Fitting a helical minibinder to a DUF952 protein

An exposed beta strand poses an awkward chemical problem. Its backbone is polar and needs hydrogen bonds to replace any water a binder displaces, while the side chains around it may be oily and favor burial. This site on a DUF952 domain-containing protein from Alphaproteobacteria combined strand and helix, with valines and aromatic rings lying near charged residues.

The target sequence was: MGSLWRDVATQREGSQSLCNAHRGDAKESSRAMLPPDRLTRAIPHGKTMAMILIYKLFRAAEYDALVAAGETAGAPVDLADGYVHFSTGDQVAVTAAKHFAGVGGLKLLAIDADALGDDLKWEVSRGGALFPHLYRKLRVADVVWVRDLPLQDGQHQFDGVTL

The starting design, a minibinder of 69 residues, was: MSEEAEGFVRFFELSFQYIKQNPSEINLALSRAAVEAALKEASPEDRPVVEERMEIYEELAAEVRARMQ

The predicted pose of the binder on its target:
């Protein structure tokens, strides 16, 4: 399941200022207009609202760069594609296993998807699932929390995180 | 206040709700960086809201750090 990262990086040989959406697979189909969160939760009157978290995996240096600069265009694959890739809670462990196998020092960043507005697109990708893509730089104020993601016995440990 | 300031206030509340439940220097540093970035970019209309959050940050951070000892 890692070929999306490779394909996306390969196709984005310029800077993100060239901003070509992938016309074939990523063209603005109506399937990407409604993420599942809208269908599952009504806004309760006076009760705790459900928050939809999406996640980014960064190597330590990528995280440090975000904090130092206040914003980032993402990891190299994000730069190549012109948008920042995220995972849902259901997707992030697979992302770690496929793209970060054996990589220590990872940071898990949580972002409130609803706060990103129209710059966040939900687009069909590998496996037919919707993946969240941010069509702007990720800002440090987009990140609600961060934690270390330990590597134990070859697997990243998500214990203590409600995904 | 502007929609951008409303988003920052929501971010700040969520970030510190997490920090209170999970005290850590990494999240204190993250939250501080976010407030500092917001101060740098704030419009004149929004600046008082962000400045208030910097003051609140300093008080909450001190409280959280005391609990970590």
């Amino acid at each position: 399941m890692g070929s999306l990262w490779r394909d996306v990086a390969t196709q984005r040989e310029g800077s993100q200022s060239l901003c070509n959406a992938h016309r074939g697979d990523a063209k603005e189909s109506s399937r990407a207009m409604l993420p599942p969160d809208r269908l599952t939760r009504a806004i309760p009157h006076g009760k705790t609202m459900a928050m939809i978290l999406i996640y980014k995996l960064f190597r330590a240096a990528e995280y440090d760069a975000l904090v130092a600069a206040g914003e980032t265009a993402g990891a190299p694959v994000d730069l190549a594609d012109g948008y920042v890739h995220f995972s849902t809670g259901d997707q992030v462990a697979v992302t770690a296993a496929k793209h970060f196998a054996g990589v220590g020092g990872l940071k898990l960043l949580a972002i409130d998807a609803d706060a990103l507005g129209d710059d966040l697109k939900w687009e069909v990708s590998r496996g037919g699932a919707l993946f969240p893509h941010l069509y702007r730089k990720l800002r440090v104020a987009d990140v609600v929390w961060v934690r270390d993601l330990p590597l134990q016995d070859g697997q990243h440990q998500f214990d203590g995180v409600t995904l | 206040m502007s929609e951008e300031a409303e988003g920052f206030v929501r971010f700040f509340e969520l970030s510190f709700q997490y920090i209170k439940q999970n005290p850590s220097e990494i999240n204190l540093a993250l939250s501080r960086a976010a407030v500092e970035a917001a101060l740098k970019e704030a419009s004149p209309e929004d600046r008082p809201v962000v400045e208030e959050r910097m003051e609140i940050y300093e008080e909450l951070a001190a409280e959280v750090r005391a609990r970590m000892q």

Every structure and every effect on binding described here was computed, and none was measured.

At the start, the binder's first helix placed Phe11 against target Ala141, Leu14 against Met51 and Tyr18 against Trp145, while Arg10 formed a salt bridge with target Asp112. From the second helix, Ile26, Leu30 and Ala34 covered a largely nonpolar target surface including Tyr63, Val140, Val143 and Val146, and Asn27 hydrogen bonded to the backbone of Val146. Each mutant carried one or two swaps in the binder and was compared with the baseline, the best design up to that point.

The first mutant combined p.Asn27Asp and p.Ala33Arg, and its predicted binding trailed that of the baseline by a wide margin. Both positions lay in the second helix, where Asn27 had rested on target Trp145 and Val146, and Ala33 had grazed Val67 and Val140. The mutant could not be placed reliably, so its contacts were unknown. Aspartate lacks the amide with which asparagine can donate a hydrogen bond, and arginine would bring bulk and charge beside the valines. Either could have been responsible, and neither was kept.

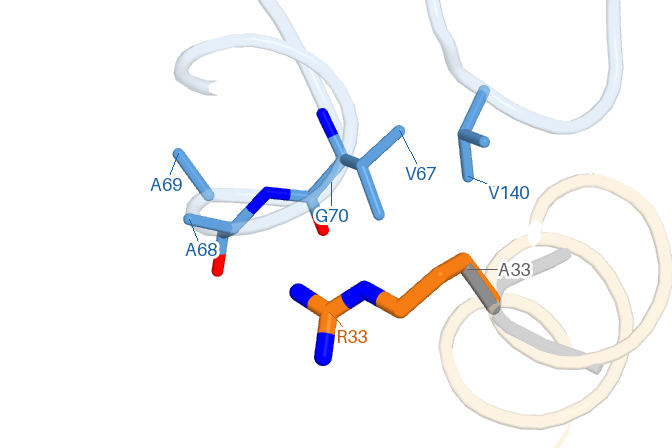
The p.Ala33Arg swap, overlaid on the earlier pose, with the old side chain gray, the new one orange, and target residues including Val67, Gly70 and Val140 blue. The close-ups each come from a single predicted structure, whose polar contacts are dashed; the description keeps to bonds found in a majority of the models.

Carrying p.Ala37Val, the modelled complex appeared more stable than the baseline. Alanine at this second-helix position had only brushed target Val140, whereas valine also reached Gly70 and Arg139, still lightly, in a shifted pose. A slightly larger nonpolar group may have filled spare room at the edge of the patch. This mutant became the baseline.

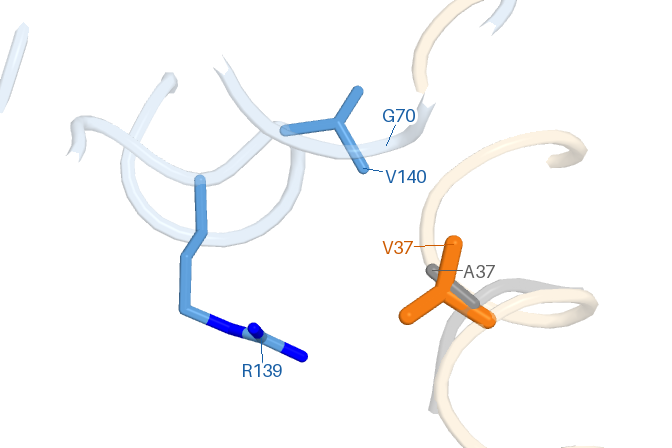
The p.Ala37Val swap beside target Gly70, Arg139 and Val140.

The mutant with p.Leu30Phe and p.Ala34Phe greatly underperformed the baseline in predicted binding. Binder Leu30 had sat against target Val143, Trp145 and Val146, and Ala34, one helical turn away, against Val140 and Ala141. No trustworthy arrangement emerged with the phenylalanines. Two rings on a face already close to the target probably crowded it, although their separate effects were unresolved. Both were discarded.

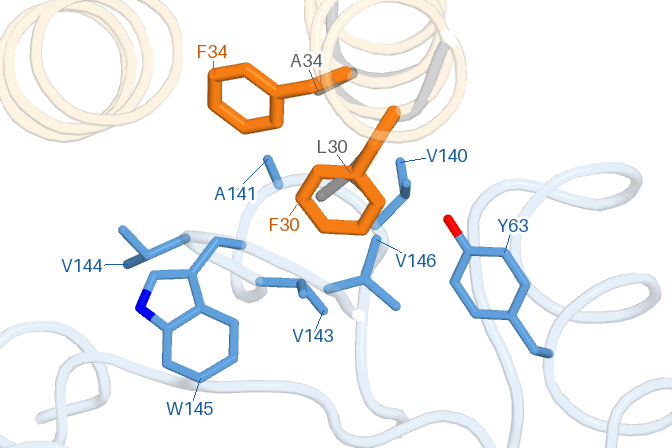
The p.Leu30Phe and p.Ala34Phe swaps, overlaid on the earlier pose, near target Tyr63, Val140, Ala141 and Val143 through Val146.

With p.Ser15Thr and p.Leu30Phe together, computed binding fell behind that of the baseline. In the first helix, Thr15 hydrogen bonded to the backbone of target Val144, a residue that serine had only skimmed. Phe30 kept leucine's contacts with target Val143 and Val146, gave up Trp145, and reached Tyr63, Leu66, Val67 and Val140. The pose shifted, and binder Ala34 lost its packing against target Ala141. The ring may have levered that part of the helix away, though threonine could also have contributed. Despite the new contacts, the baseline stood.

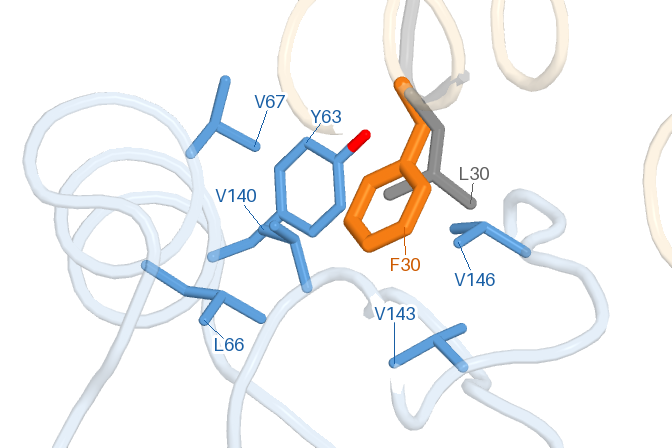
The p.Leu30Phe swap among target Tyr63, Leu66, Val67, Val140, Val143 and Val146, with the old binder overlaid on the new pose.

With p.Tyr18Val, the predicted complex looked about as stable as the baseline. Tyrosine had leaned on target Trp145 from the first helix. Valine retained that partner and, in a different pose, also met target Pro36 and Leu39. An aromatic ring therefore seemed dispensable here, perhaps because other nonpolar contacts compensated. The swap was not carried forward.

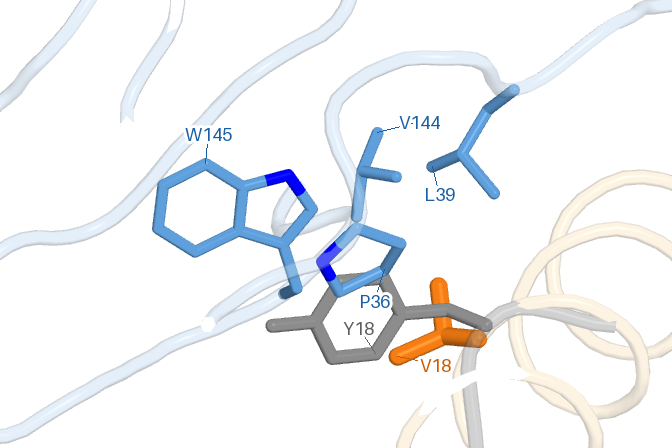
The p.Tyr18Val swap near target Pro36, Leu39, Val144 and Trp145, with the old binder overlaid on the new pose.

The mutant pairing p.Gly7Asn with p.Phe11Tyr outperformed the baseline in predicted binding. The contacts did little to explain it: position 7 had no consistent partner before or after, and Tyr11 lay against target Ala141 as phenylalanine had. Replacing flexible glycine might have steadied the first helix, or the added hydroxyl might have suited a partly exposed spot in the shifted pose. Neither swap could be credited alone, and both joined Val37 in the baseline.

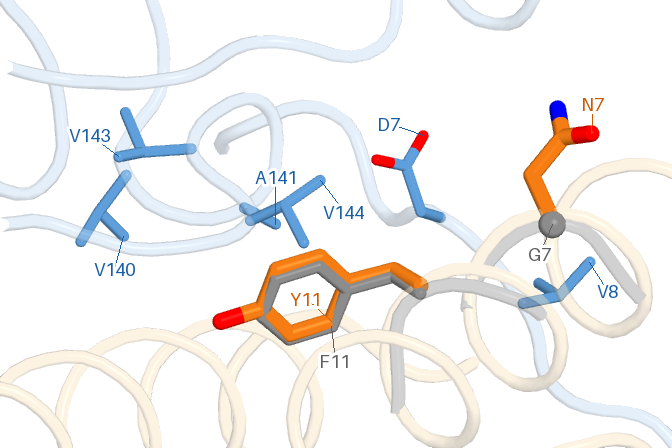
The p.Gly7Asn and p.Phe11Tyr swaps with target residues including Asp7, Val8 and Ala141, the old binder overlaid on the new pose.

Predicted binding by the p.Ser15Gln and p.Glu59Asn mutant trailed that of the baseline. Gln15 added a glancing touch on target Trp145 to serine's light contact with Val144, and the pose shifted. Position 59, in the third helix, engaged the target in neither form. A long polar side chain may have fitted poorly beside the strand, but the lost charge at 59 could also have mattered. The pair was dropped.

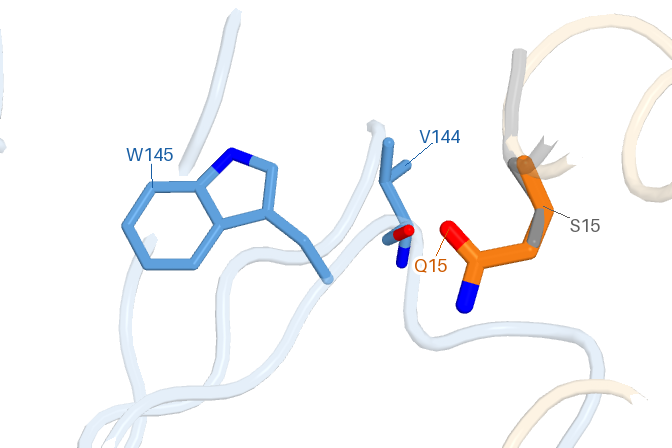
The p.Ser15Gln swap beside target Val144 and Trp145.

Carrying p.Arg53Glu, the computed complex appeared less stable than the baseline. Neither side chain made lasting contact with the target from this third-helix position, although the pose moved. Reversing the charge could have disturbed the binder's own electrostatics or its longer-range attraction to the target. Arg53 stayed.

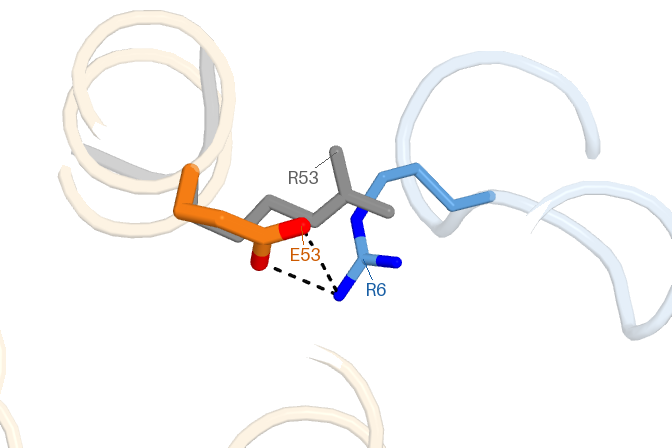
The p.Arg53Glu swap and target Arg6, with the old binder overlaid on the new pose.

The p.Ala33Met mutant's predicted binding paralleled the baseline's. Methionine settled against target Val67 and Val140, which alanine had hardly reached, and the binder adopted a different pose. Its oily side chain suited the valines, but repositioning the binder or restraining such a flexible group may have offset the benefit. Alanine was retained.

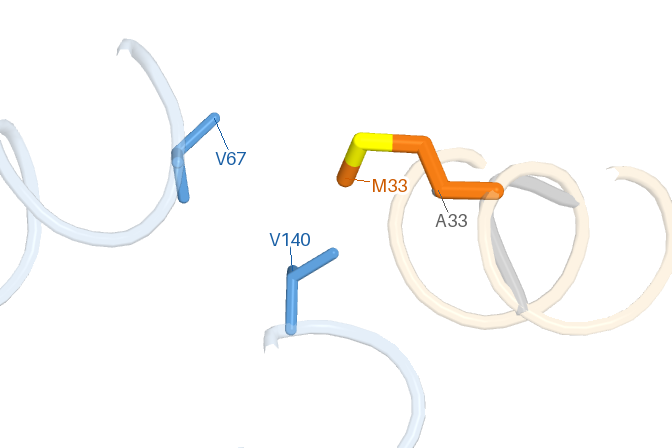
The p.Ala33Met swap beside target Val67 and Val140, with the old binder overlaid on the new pose.

For p.Ser15Ala with p.Gln17Val, modelled binding fell short of the baseline. Ala15 grazed target Val144 as serine had, while Val17 lost glutamine's faint contacts with target Ile43 and Thr48. In the shifted pose, binder Arg10 gained a salt bridge to target Asp114, and Tyr11 gained packing on Val143 and Val144. Losing the serine hydroxyl, or putting a poorer helix former at 17, may have outweighed those gains. Neither swap was kept.

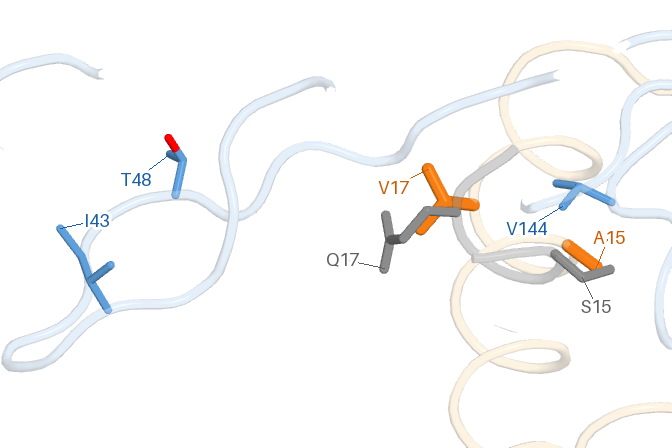
The p.Ser15Ala and p.Gln17Val swaps with target Ile43, Thr48 and Val144.

With p.Ala42Gln, the predicted complex appeared far less stable than the baseline. This loop position had no regular target partner as either residue, yet the binder took up a different pose. Direct contacts could not account for so large a loss, and an effect on the loop following the second helix was only a possibility. Ala42 remained.

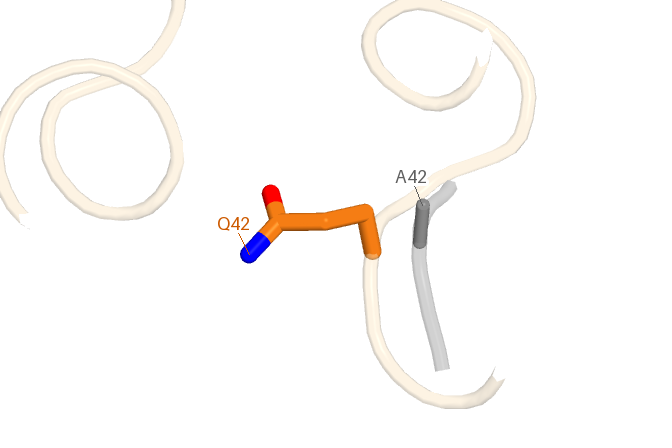
The p.Ala42Gln swap, with the old binder overlaid on the new pose and no target residue near enough to draw.

The p.Ser2Ala mutant underperformed the baseline in computed binding. Neither residue held on to the target from the binder's amino-terminal loop, though the pose shifted and binder Tyr11 picked up target Val143. Serine often caps the start of a helix through its hydroxyl, so alanine may have removed some internal support. Serine was kept.

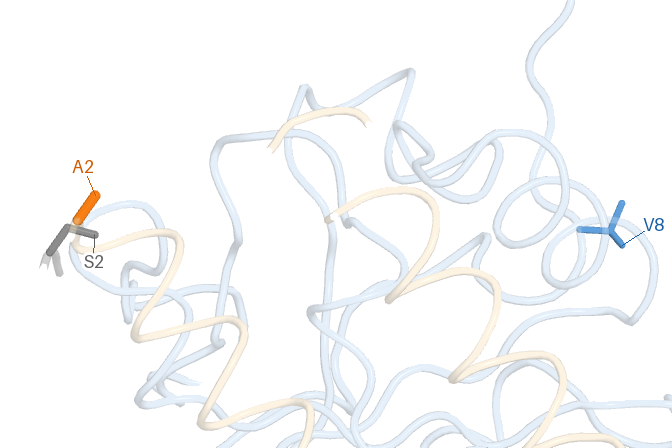
The p.Ser2Ala swap near target Val8.

Binding by the mutant with p.Ala5Gln and p.Glu52Asn was predicted to lag behind the baseline. These positions, in the first and third helices, lacked persistent target contacts before and after, leaving the result and the shift in pose unexplained. Both replacements generally favor helices less than the originals, which might have played a part. The baseline was unchanged.

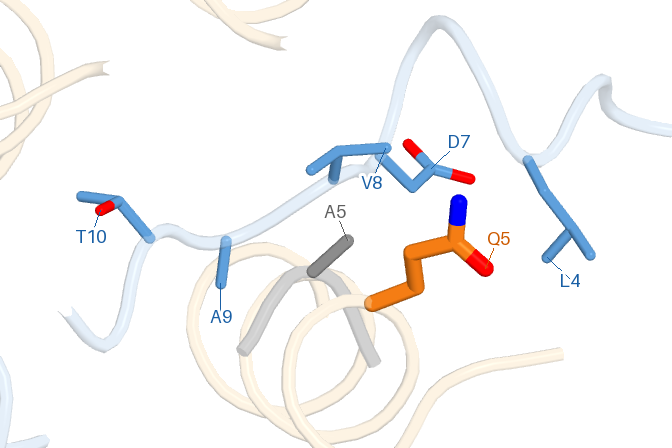
The p.Ala5Gln swap near target Leu4 and Asp7 through Thr10.

Carrying p.Leu14Tyr, the modelled complex seemed about as stable as the baseline. Leucine in the baseline's first helix lay against target Met49 and Val144. Tyrosine kept Val144 and exchanged Met49 for Met51, while the shift also brought binder Tyr11 onto Val144. Trading one methionine surface for another was plausibly an even exchange, and Leu14 stayed.

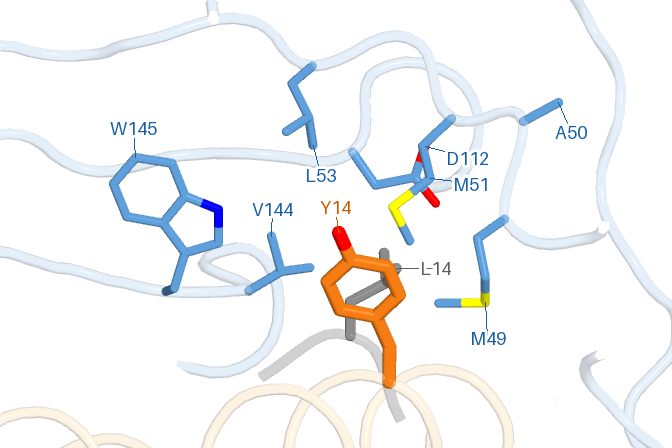
The p.Leu14Tyr swap among target residues including Met49, Met51, Asp112 and Val144.

The p.Tyr11Thr mutant outperformed the baseline in predicted binding. Tyrosine had rested on target Ala141, whereas threonine packed against Val144 in a different pose. In that arrangement, binder Asn7 hydrogen bonded to the backbone of target Ala115, and Ser15 to the backbone of Val144. The compact, branched side chain may have let the first helix settle along the strand in a way the ring had hindered. This mutant became the baseline.

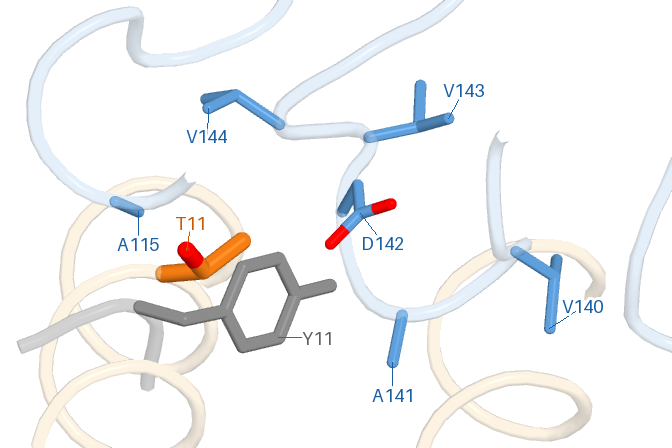
The p.Tyr11Thr swap with target Ala115 and Val140 through Val144.

With p.Ala34Val and p.Glu41Tyr, both in the second helix, expected binding trailed that of the baseline. Val34 added target Val140 to alanine's contact with Ala141. Tyr41 reached target Leu4 and Trp5, where glutamate had had no firm partner, and binder Glu4, Phe8 and Ala38 also gathered around Trp5. However, binder Asn7 lost its hydrogen bond to Ala115, Leu30 left Tyr63, and Val37 left Val140. The shifted binder seemed to have traded its fit at the main site for contacts with the target's amino terminus. Either swap could have driven this, and both were discarded.

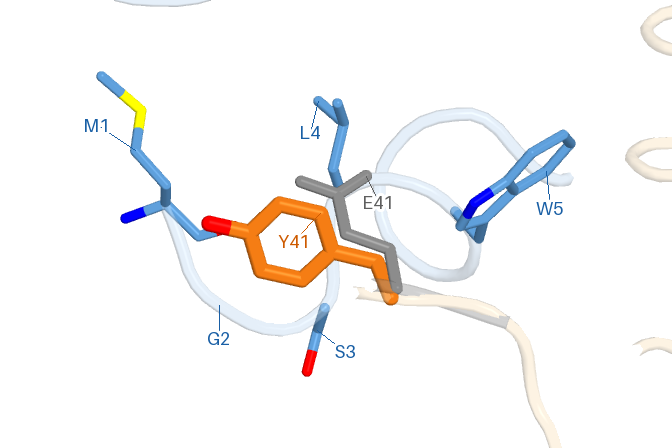
The p.Glu41Tyr swap beside target Met1 through Trp5, with the old binder overlaid on the new pose.

The best design overall carried p.Gly7Asn, p.Phe11Thr (by way of tyrosine) and p.Ala37Val. Its predicted binding was far better than that of the starting design, and its interface was modelled with confidence.

Its sequence was: MSEEAENFVRTFELSFQYIKQNPSEINLALSRAAVEVALKEASPEDRPVVEERMEIYEELAAEVRARMQ

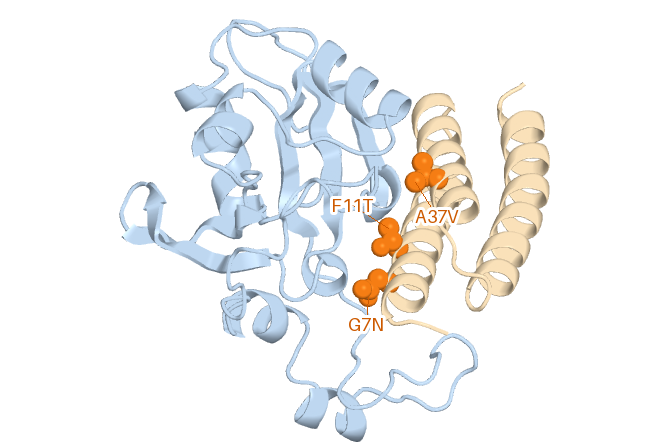
The whole final complex, with the target pale blue, the binder pale orange and the side chains that differ from the start as orange spheres.

For this target, the predictions favored two helices laying modestly sized side chains around the stretch from Val140 to Val146, with polar groups meeting the target's backbone. On the binder's first helix, that meant compact Thr11 against Val144, small Ser15 bonded to that residue's backbone, Asn7 bonded to Ala115, and positively charged Arg10 paired with Asp114. Positions 14 and 18 supplied nonpolar surface more flexibly, accepting leucine or tyrosine at 14 and tyrosine or valine at 18. On the second helix, the favored pattern was aliphatic Ile26 and Leu30 over target Tyr63 and Val146, a neutral amide at 27 for the Val146 backbone, alanine or methionine at 33, alanine at 34, and valine at 37 beside Val140.

The predictions disfavored mutants with charges at 27 and 33, a ring at 30, more bulk at 34 or a replacement for Ser15, although all of those warnings came from paired swaps. They also favored keeping the binder's Ser2, Ala42 and Arg53, where single swaps weakened computed binding even without a steady contact to lose.